Researcher: The target is 2-amino-4-hydroxy-6-hydroxymethyldihydropteridine pyrophosphokinase from Alphaproteobacteria.

Target sequence: MFIGAGANLPHPSYASPRETLQAALLELDRRGIRVLRYSRWYRTAPVPASDQPWYVNVVAEVATSLSADDLLATLHEIEDLFGRVRSVPNAPRLIDLDLLDYRGEIAAPGAGRAILPHSRMSERAFVLRPLADLAPTWRHPVSGTPIHDLLKALPADQVAQPFQPAGLPFGRGQV

Starting minibinder: MKTLLEFLLDHEDRVVASFSRPGDRRFVRRAFERIAKSNGSFPEIINVVFDFGEASGRELVASALMDRVMEVRKKWKAQ

Modelled complex:
């Protein structure tokens, strides 16, 4: 299973968006979603283009006994734990956690149901580039398209730049 | 023909002037010092700006600076 994580706003409890996401990955483990490996960290331009701050993105490979729907619900609980920018309706989340893929399964939309694979992932550099770090032989479950071909089809203006964070790496599995 | 680095450095004063807060302008000047010492590739310029933003607790200003760098790069590619 693969989970995408992203942040572009300061969190009051962490020194950087990257450190906020590291804490979110640790929270996955606390909830029985074991992080097996994670990608390089990426600095990414907003998609679609906007004046929003640039993101930090990462993809994690996880193991869990949770169903896809229960996994998605747990991801939403973790997003809620990390909170929102306050003061306005529809305030943005401080982190985004996306269920990208669940064992190659395909699931149609429904109320409270996981959509598998994640919608629009085949068109997003901030998903595909980190996913390719972990799963270079991954194929889109619907189209069968190899990830290498999906990467070639990405718009050139979707910037996703890998970087090395300062400090100690996350304790296991970074590629 | 100018390299991206030469072109970007020629735009430093305009980029700095686009920030209204004195502290932000100071950050941007220091970021340009680091850009000037880079190898001048676009990937390295991205990482120089954001590494400095993270180290100084100024990721939002670094992000705004990168928007200007992207605009300058578009002009450079069009010349």
């Amino acid at each position: 299973m693969f989970i995408g994580a992203g942040a572009n706003l300061p969190h009051p409890s962490y020194a950087s968006p990257r450190e906020t996401l590291q804490a979110a990955l640790l929270e996955l483990d606390r909830r029985g979603i074991r992080v097996l490996r994670y990608s390089r960290w990426y600095r990414t331009a907003p998609v679609p283009a906007s004046d929003q701050p640039w993101y930090v993105n990462v993809v994690a490979e996880v193991a869990t006994s949770l169903s896809a729907d229960d996994l998605l619900a747990t991801l939403h609980e973790i997003e809620d734990l990390f909170g929102r920018v306050r003061s306005v309706p529809n305030a943005p989340r401080l982190i985004d956690l996306d269920l990208l893929d669940y064992r190659g399964e395909i699931a149609a939309p429904g109320a409270g149901r996981a959509i598998l694979p994640h919608s629009r992932m085949s068109e997003r550099a901030f998903v595909l580039r980190p996913l390719a770090d972990l799963a270079p032989t991954w194929r889109h479950p619907v189209s069968g398209t190899p990830i290498h071909d999906l990467l070639k089809a990405l718009p050139a203006d979707q910037v996703a730049q890998p970087f090395q964070p300062a400090g100690l790496p996350f304790g296991r599995g970074q590629v | 023909m100018k390299t991206l680095l030469e072109f970007l450095l020629d735009h430093e004063d305009r980029v700095v002037a686009s920030f209204s807060r004195p502290g932000d302008r100071r950050f941007v000047r220091r970021a340009f010092e680091r850009i000037a010492k880079s190898n001048g590739s676009f990937p390295e310029i991205i990482n120089v700006v954001f590494d400095f933003g993270e180290a100084s607790g100024r990721e939002l200003v670094a992000s705004a600076l990168m928007d200007r760098v992207m605009e300058v790069r578009k002009k450079w590619k069009a010349q």

Modeller: All the structures and outcomes here are computed predictions, with nothing measured by experiment.

Researcher: The first round is p.Asn47Leu, in the binder's helix 3. Asn47 rests against target Gln161 and hydrogen-bonds to the backbone of target Pro162. What happens?

Modeller: The variant ranks far lower than the start, which remains the running best. No reliable complex is predicted. Leucine's side chain cannot hydrogen-bond, so this site probably prefers a polar group.

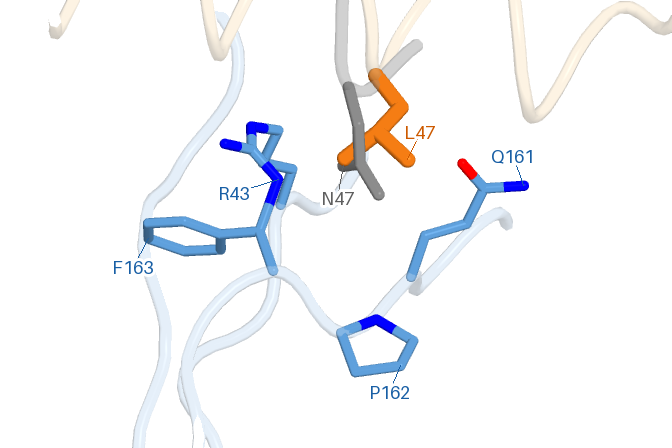
Binder p.Asn47Leu beside target Arg43, Gln161, Pro162 and Phe163, with the old side chain gray, the new one orange and target residues blue. Each close-up shows one of several predicted models, with close polar atoms joined by dashes; a bond that most other predictions lack is treated as absent in the text.

Researcher: What about p.Phe50Tyr/p.Glu59Ile? Phe50, in helix 3, lies against target Arg43 and Trp54, while Glu59, in helix 4, meets target Ser16 and Pro17.

Modeller: This is expected to be a much weaker binder and is dropped. Its placement on the target is uncertain. Tyrosine's hydroxyl may fit poorly, or isoleucine may suit its surroundings less than glutamate, but the effects cannot be separated.

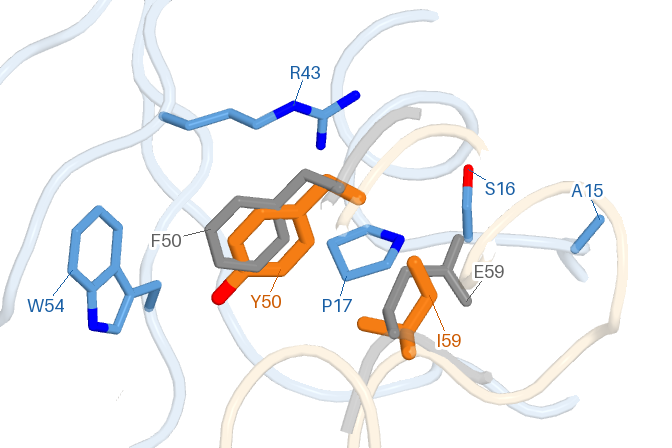
Binder p.Phe50Tyr/p.Glu59Ile with target Ala15, Ser16, Pro17, Arg43 and Trp54.

Researcher: And p.Ser56Gln? This helix 3 serine has no consistent contact with the target.

Modeller: It ranks higher and becomes the running best. Glutamine makes no lasting contact either, so the interface contacts do not explain the gain.

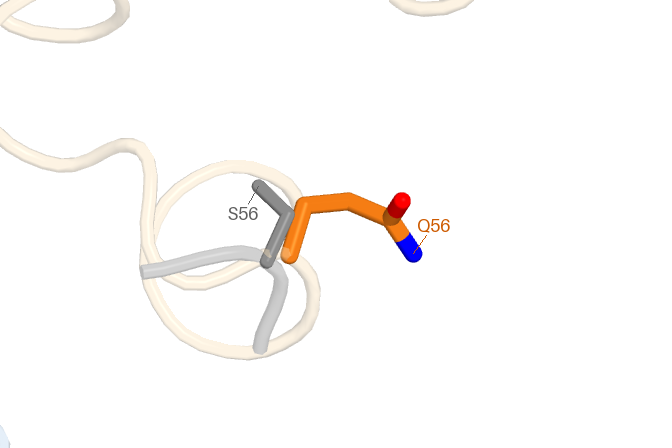
Binder p.Ser56Gln, with no target residue near enough to draw.

Researcher: On that background comes p.Ile46Tyr/p.Glu59Lys. Ile46, in helix 3, leans on target Gln161, and Glu59 now only grazes target Ala15, Ser16 and Pro17.

Modeller: The pair ranks far below the running best and is discarded. No convincing arrangement emerges. Tyrosine could be too bulky, though the charge reversal at binder position 59 could also be responsible.

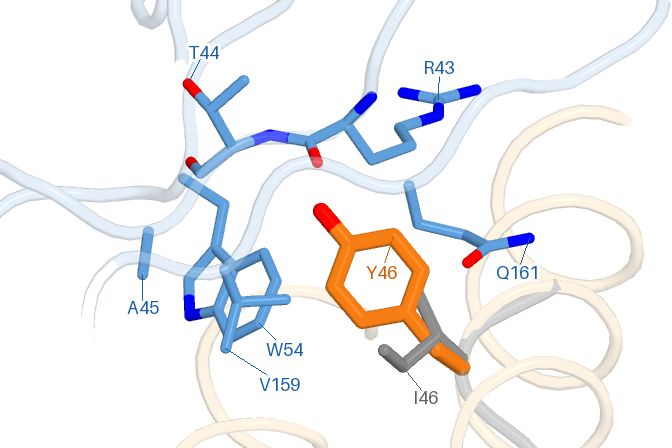
Binder p.Ile46Tyr laid onto the earlier design's pose, with target Arg43, Thr44, Ala45, Trp54, Val159 and Gln161.

Researcher: How does p.Ser63Asp fare? Ser63, in helix 4, touches target Pro53 and hydrogen-bonds to the backbone of target Trp54.

Modeller: A much weaker binder is expected, so serine stays. The variant cannot be placed with confidence. A small hydroxyl probably fits this close to the target loop, where a larger, charged group would be costly to bury.

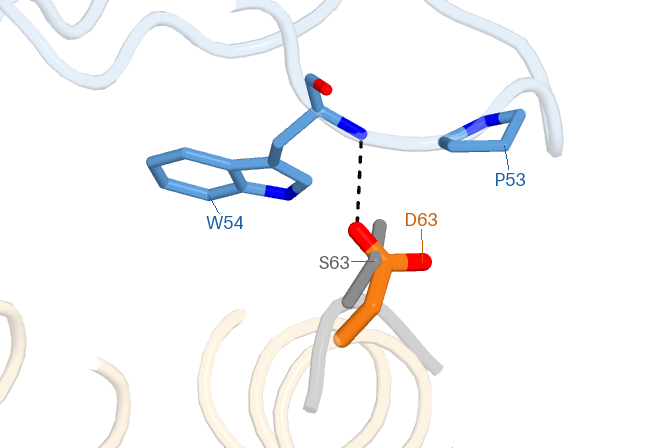
Binder p.Ser63Asp with target Pro53 and Trp54.

Researcher: Next is p.Leu60Ile, in helix 4, where leucine sits against target Pro10 and Pro53.

Modeller: The ranking is about the same, and the running best keeps leucine. Isoleucine reaches both prolines too, suggesting that either hydrophobic shape can cover their rings.

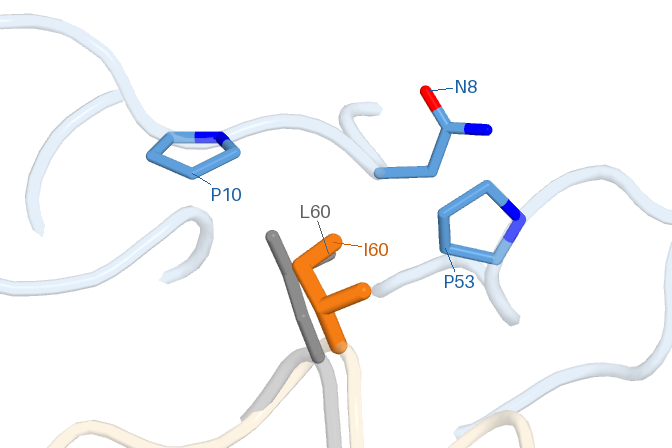
Binder p.Leu60Ile with target Asn8, Pro10 and Pro53.

Researcher: What does p.Asp67Glu do? Asp67, also in helix 4, hydrogen-bonds to target Trp54.

Modeller: It ranks far lower and is not kept. The prediction offers no dependable complex. Glutamate preserves the charge but adds a methylene, which may push the carboxylate beyond the position that hydrogen bond needs.

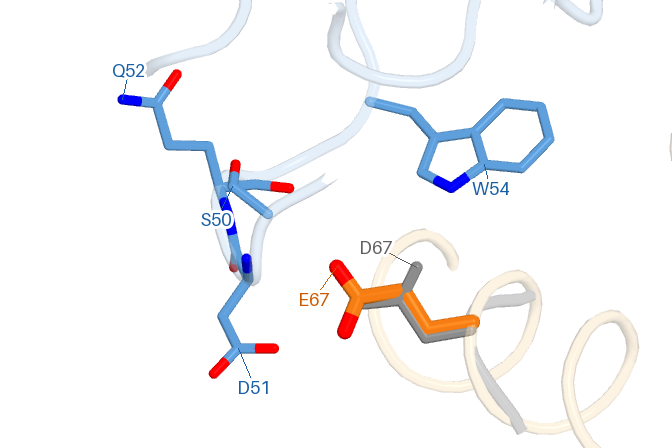
Binder p.Asp67Glu laid onto the earlier design's pose, with target Ser50, Asp51, Gln52 and Trp54.

Researcher: And p.Pro43Lys? This helix 3 proline just brushes target Gln161.

Modeller: That variant is expected to be a far weaker binder, so proline remains. Its docking is unresolved, and such a faint original contact hardly explains the drop. Proline's rigid backbone may help shape this part of the binder.

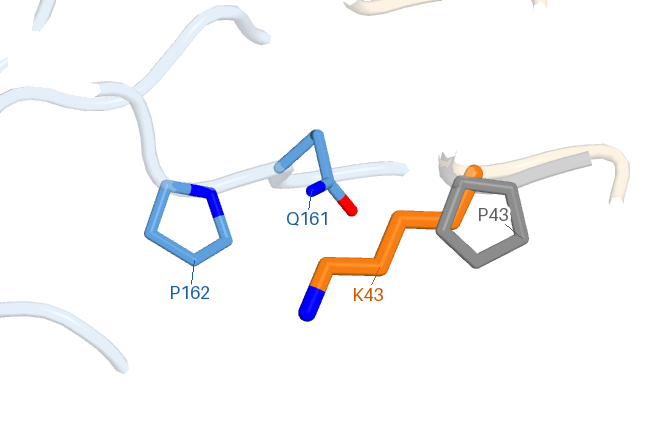
Binder p.Pro43Lys laid onto the earlier design's pose, with target Gln161 and Pro162.

Researcher: Then comes p.Asp67Asn, at the aspartate that hydrogen-bonds to target Trp54.

Modeller: This ranks higher and is the new running best. Asn67 keeps that bond and adds one to the backbone of target Gln52, plausibly because an amide has aspartate's reach but can donate as well as accept. Elsewhere, binder Ile46 gains contact with target Trp54, binder Asn47 loosens from target Gln161, and binder Glu71 now lies near the like-charged target Asp51.

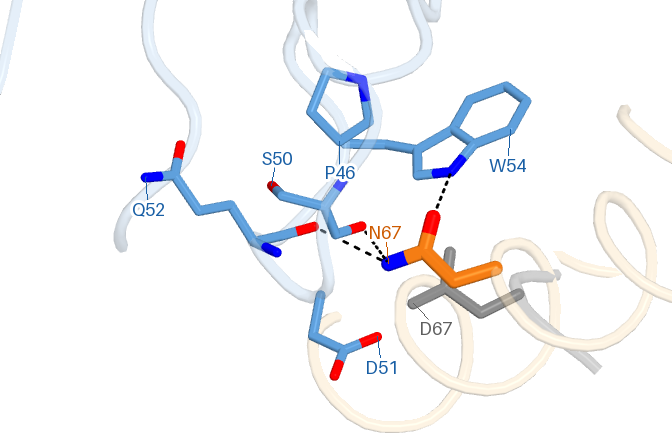
Binder p.Asp67Asn with target Pro46, Ser50, Asp51, Gln52 and Trp54.

Researcher: What about p.Phe42Ile/p.Met70Glu? Phe42, in helix 3, contacts target Val159, and Met70, in helix 4, covers target Trp54 and Val159.

Modeller: Together they rank much lower, and neither is retained. Ile42 has no persistent contact, and Glu70 only skims methionine's former partners. Losing hydrophobic cover is the likely cause, though each change's share is unknown.

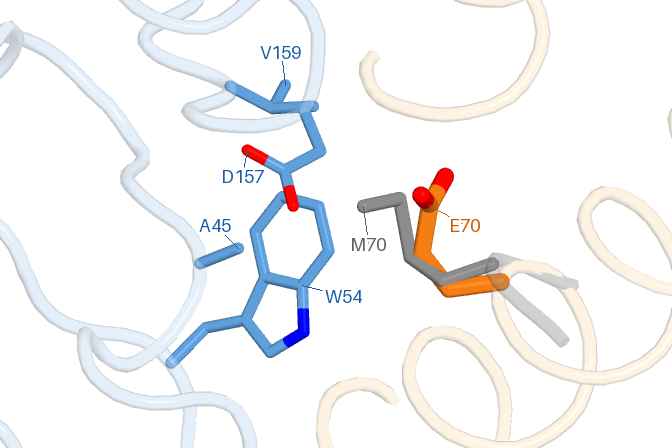
Binder p.Met70Glu with target Ala45, Trp54, Asp157 and Val159.

Researcher: The next round is p.Asn47Asp/p.Glu71Arg. Asn47 now lightly touches target Gln161, Pro162 and Phe163, while Glu71, in helix 4, is near target Asp51.

Modeller: The result is expected to be a stronger binder, and both changes join the running best. Asp47 rests against target Gln161 and hydrogen-bonds to it, and Arg71 forms a salt bridge with target Asp51. Turning repulsion into attraction may help, as may the new hydrogen bond, but neither change is tried alone.

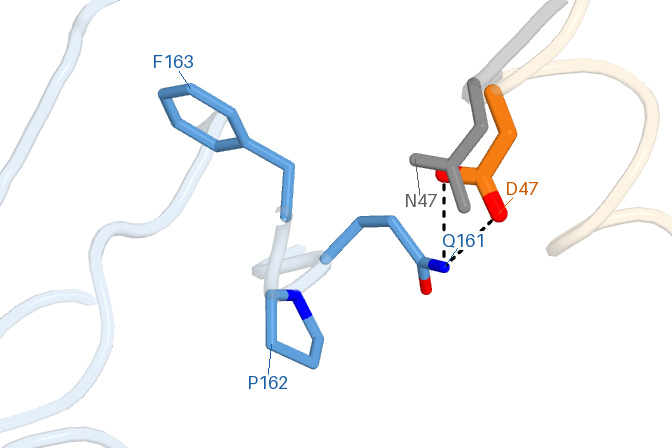
Binder p.Asn47Asp with target Gln161, Pro162 and Phe163.

Researcher: How about p.Phe50Asp, replacing the ring that lies on target Arg43 and Trp54?

Modeller: It ranks far lower and is set aside. No trustworthy binding mode appears. Although aspartate could in principle pair with arginine, it probably cannot make up for a broad nonpolar surface.

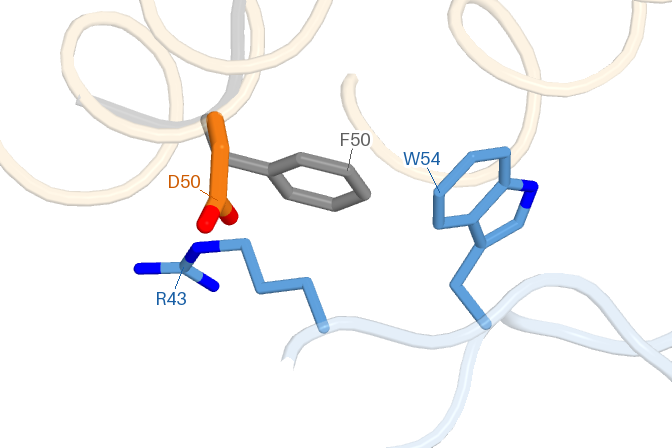
Binder p.Phe50Asp laid onto the earlier design's pose, with target Arg43 and Trp54.

Researcher: And p.Arg73Gln/p.Lys77Met? Both original residues are in helix 4 and make only glancing contact with target Ala156.

Modeller: A weaker binder is expected, so the running best stands. Neither new residue holds a contact, and binder Phe42 loses its packing against target Val159. That indirect loss may matter, but it cannot be assigned to either change.

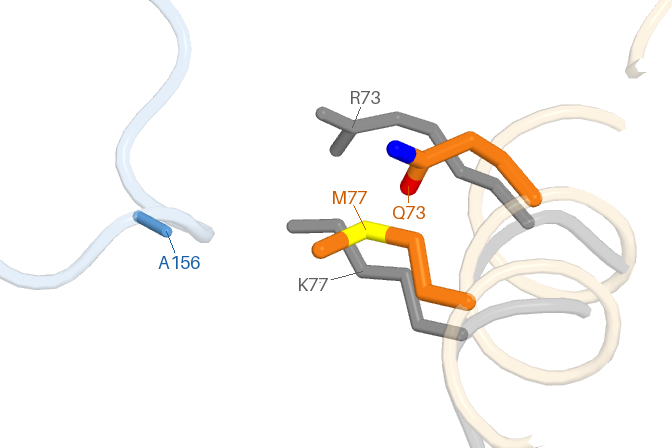
Binder p.Arg73Gln/p.Lys77Met with target Ala156.

Researcher: What happens with p.Ile46Asn? Ile46 now sits against both Trp54 and Gln161 of the target.

Modeller: The design ranks much lower, and isoleucine stays. Asn46 retains target Gln161 but loses target Trp54. Binder Asp47 also trades its hydrogen bond to target Gln161 for a salt bridge with target Arg43. A polar amide seems a poor substitute for hydrophobic contact with the tryptophan.

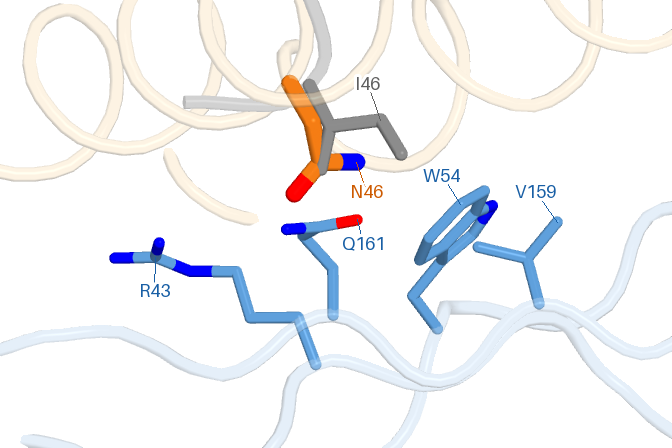
Binder p.Ile46Asn with target Arg43, Trp54, Val159 and Gln161.

Researcher: Next is p.Ala36Gly, in helix 2, where alanine has no regular partner on the target.

Modeller: Its rank is essentially unchanged, and it is not carried forward. Glycine finds no partner either, consistent with a position outside the interface.

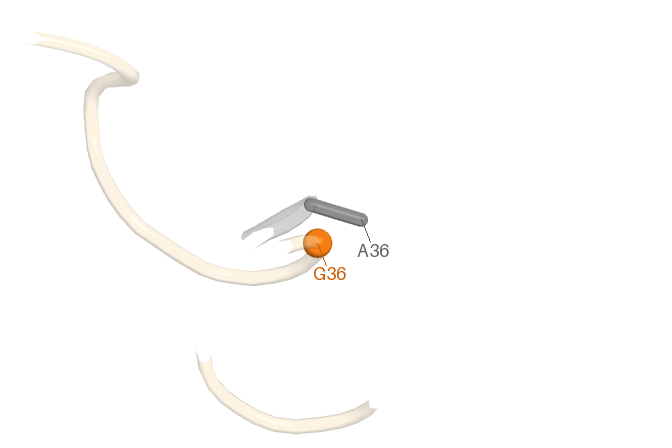
Binder p.Ala36Gly, with no target residue near enough to draw.

Researcher: What of p.Phe50Gln, again at the ring contacting target Arg43 and Trp54?

Modeller: This is expected to be a much weaker binder, so phenylalanine remains. Gln50 touches target Arg43 but no longer Trp54. Binder Leu60 also loses target Pro10, while binder Pro43 gains a backbone hydrogen bond to target Gln161. That bond apparently cannot compensate for the lost packing.

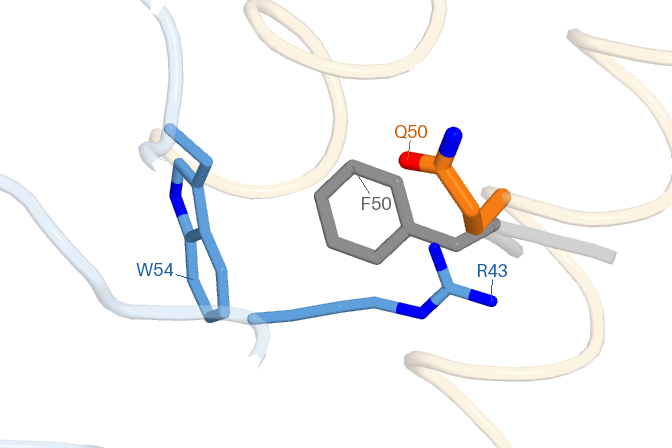
Binder p.Phe50Gln with target Arg43 and Trp54.

Researcher: And p.Leu60Phe/p.Lys77Arg? Leu60 contacts target Pro10 and Pro53, and Lys77 grazes target Ala156.

Modeller: The pair ranks about level with the running best and is not adopted. Phe60 keeps both prolines and adds target Leu9 and Pro17, Arg77 still only grazes target Ala156, and binder Glu59 gains a salt bridge with target Arg43. The contacts do not explain why these additions bring no clear benefit.

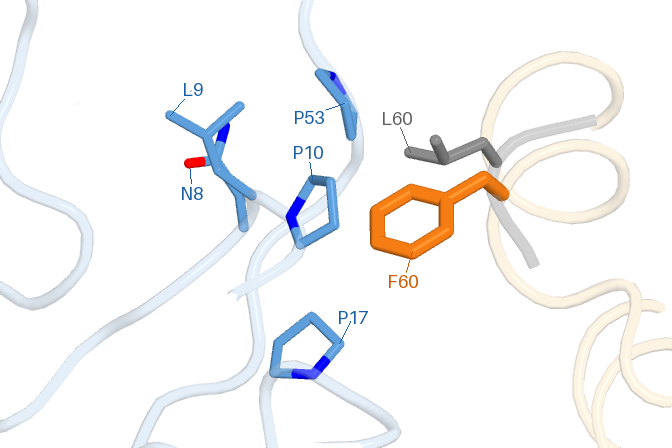
Binder p.Leu60Phe with target Asn8, Leu9, Pro10, Pro17 and Pro53.

Researcher: Which design is best overall?

Modeller: The one carrying p.Asn47Asp/p.Ser56Gln/p.Asp67Asn/p.Glu71Arg. It ranks far higher than the start, and its interface is predicted with confidence.

Its sequence: MKTLLEFLLDHEDRVVASFSRPGDRRFVRRAFERIAKSNGSFPEIIDVVFDFGEAQGRELVASALMNRVMRVRKKWKAQ

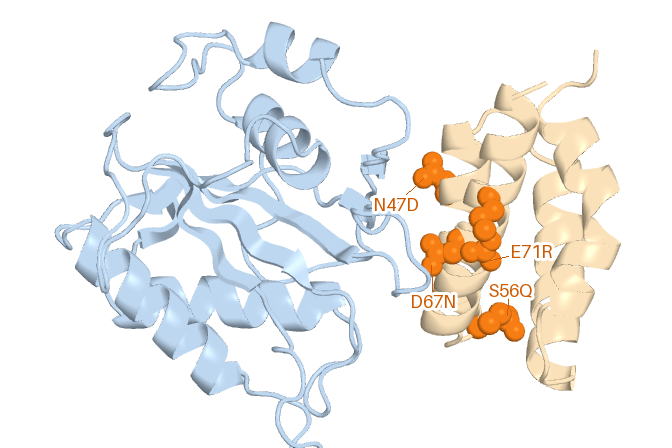
The whole final complex, with the target pale blue, the binder pale orange and side chains that differ from the start as orange spheres.

Researcher: So what does this target want from a binder?

Modeller: The predictions favor a hydrophobic patch around target Trp54, supplied by binder Ile46, Phe50, Met66 and Met70 on helices 3 and 4. Binder Phe42 and Met70 extend it onto target Val159. Binder position 60 covers target Pro10 and Pro53 and appears to accept several hydrophobic shapes.

Around that patch, they favor polar groups of suitable reach: a small serine at binder position 63 for the backbone of target Trp54, and a short amide at 67 for target Gln52 and Trp54. Binder Glu54 pairs with target Arg43. Binder Asp47 and Arg71 are favored together, facing target Gln161 and Asp51 respectively, and binder Gln56 is favored without any clear contact.

In the binder, the predictions argue against polar replacements for Ile46 or Phe50, leucine at 47, aspartate at 63, glutamate at 67 and lysine at 43. The paired changes at 42 and 70, and at 73 and 77, are also disfavored.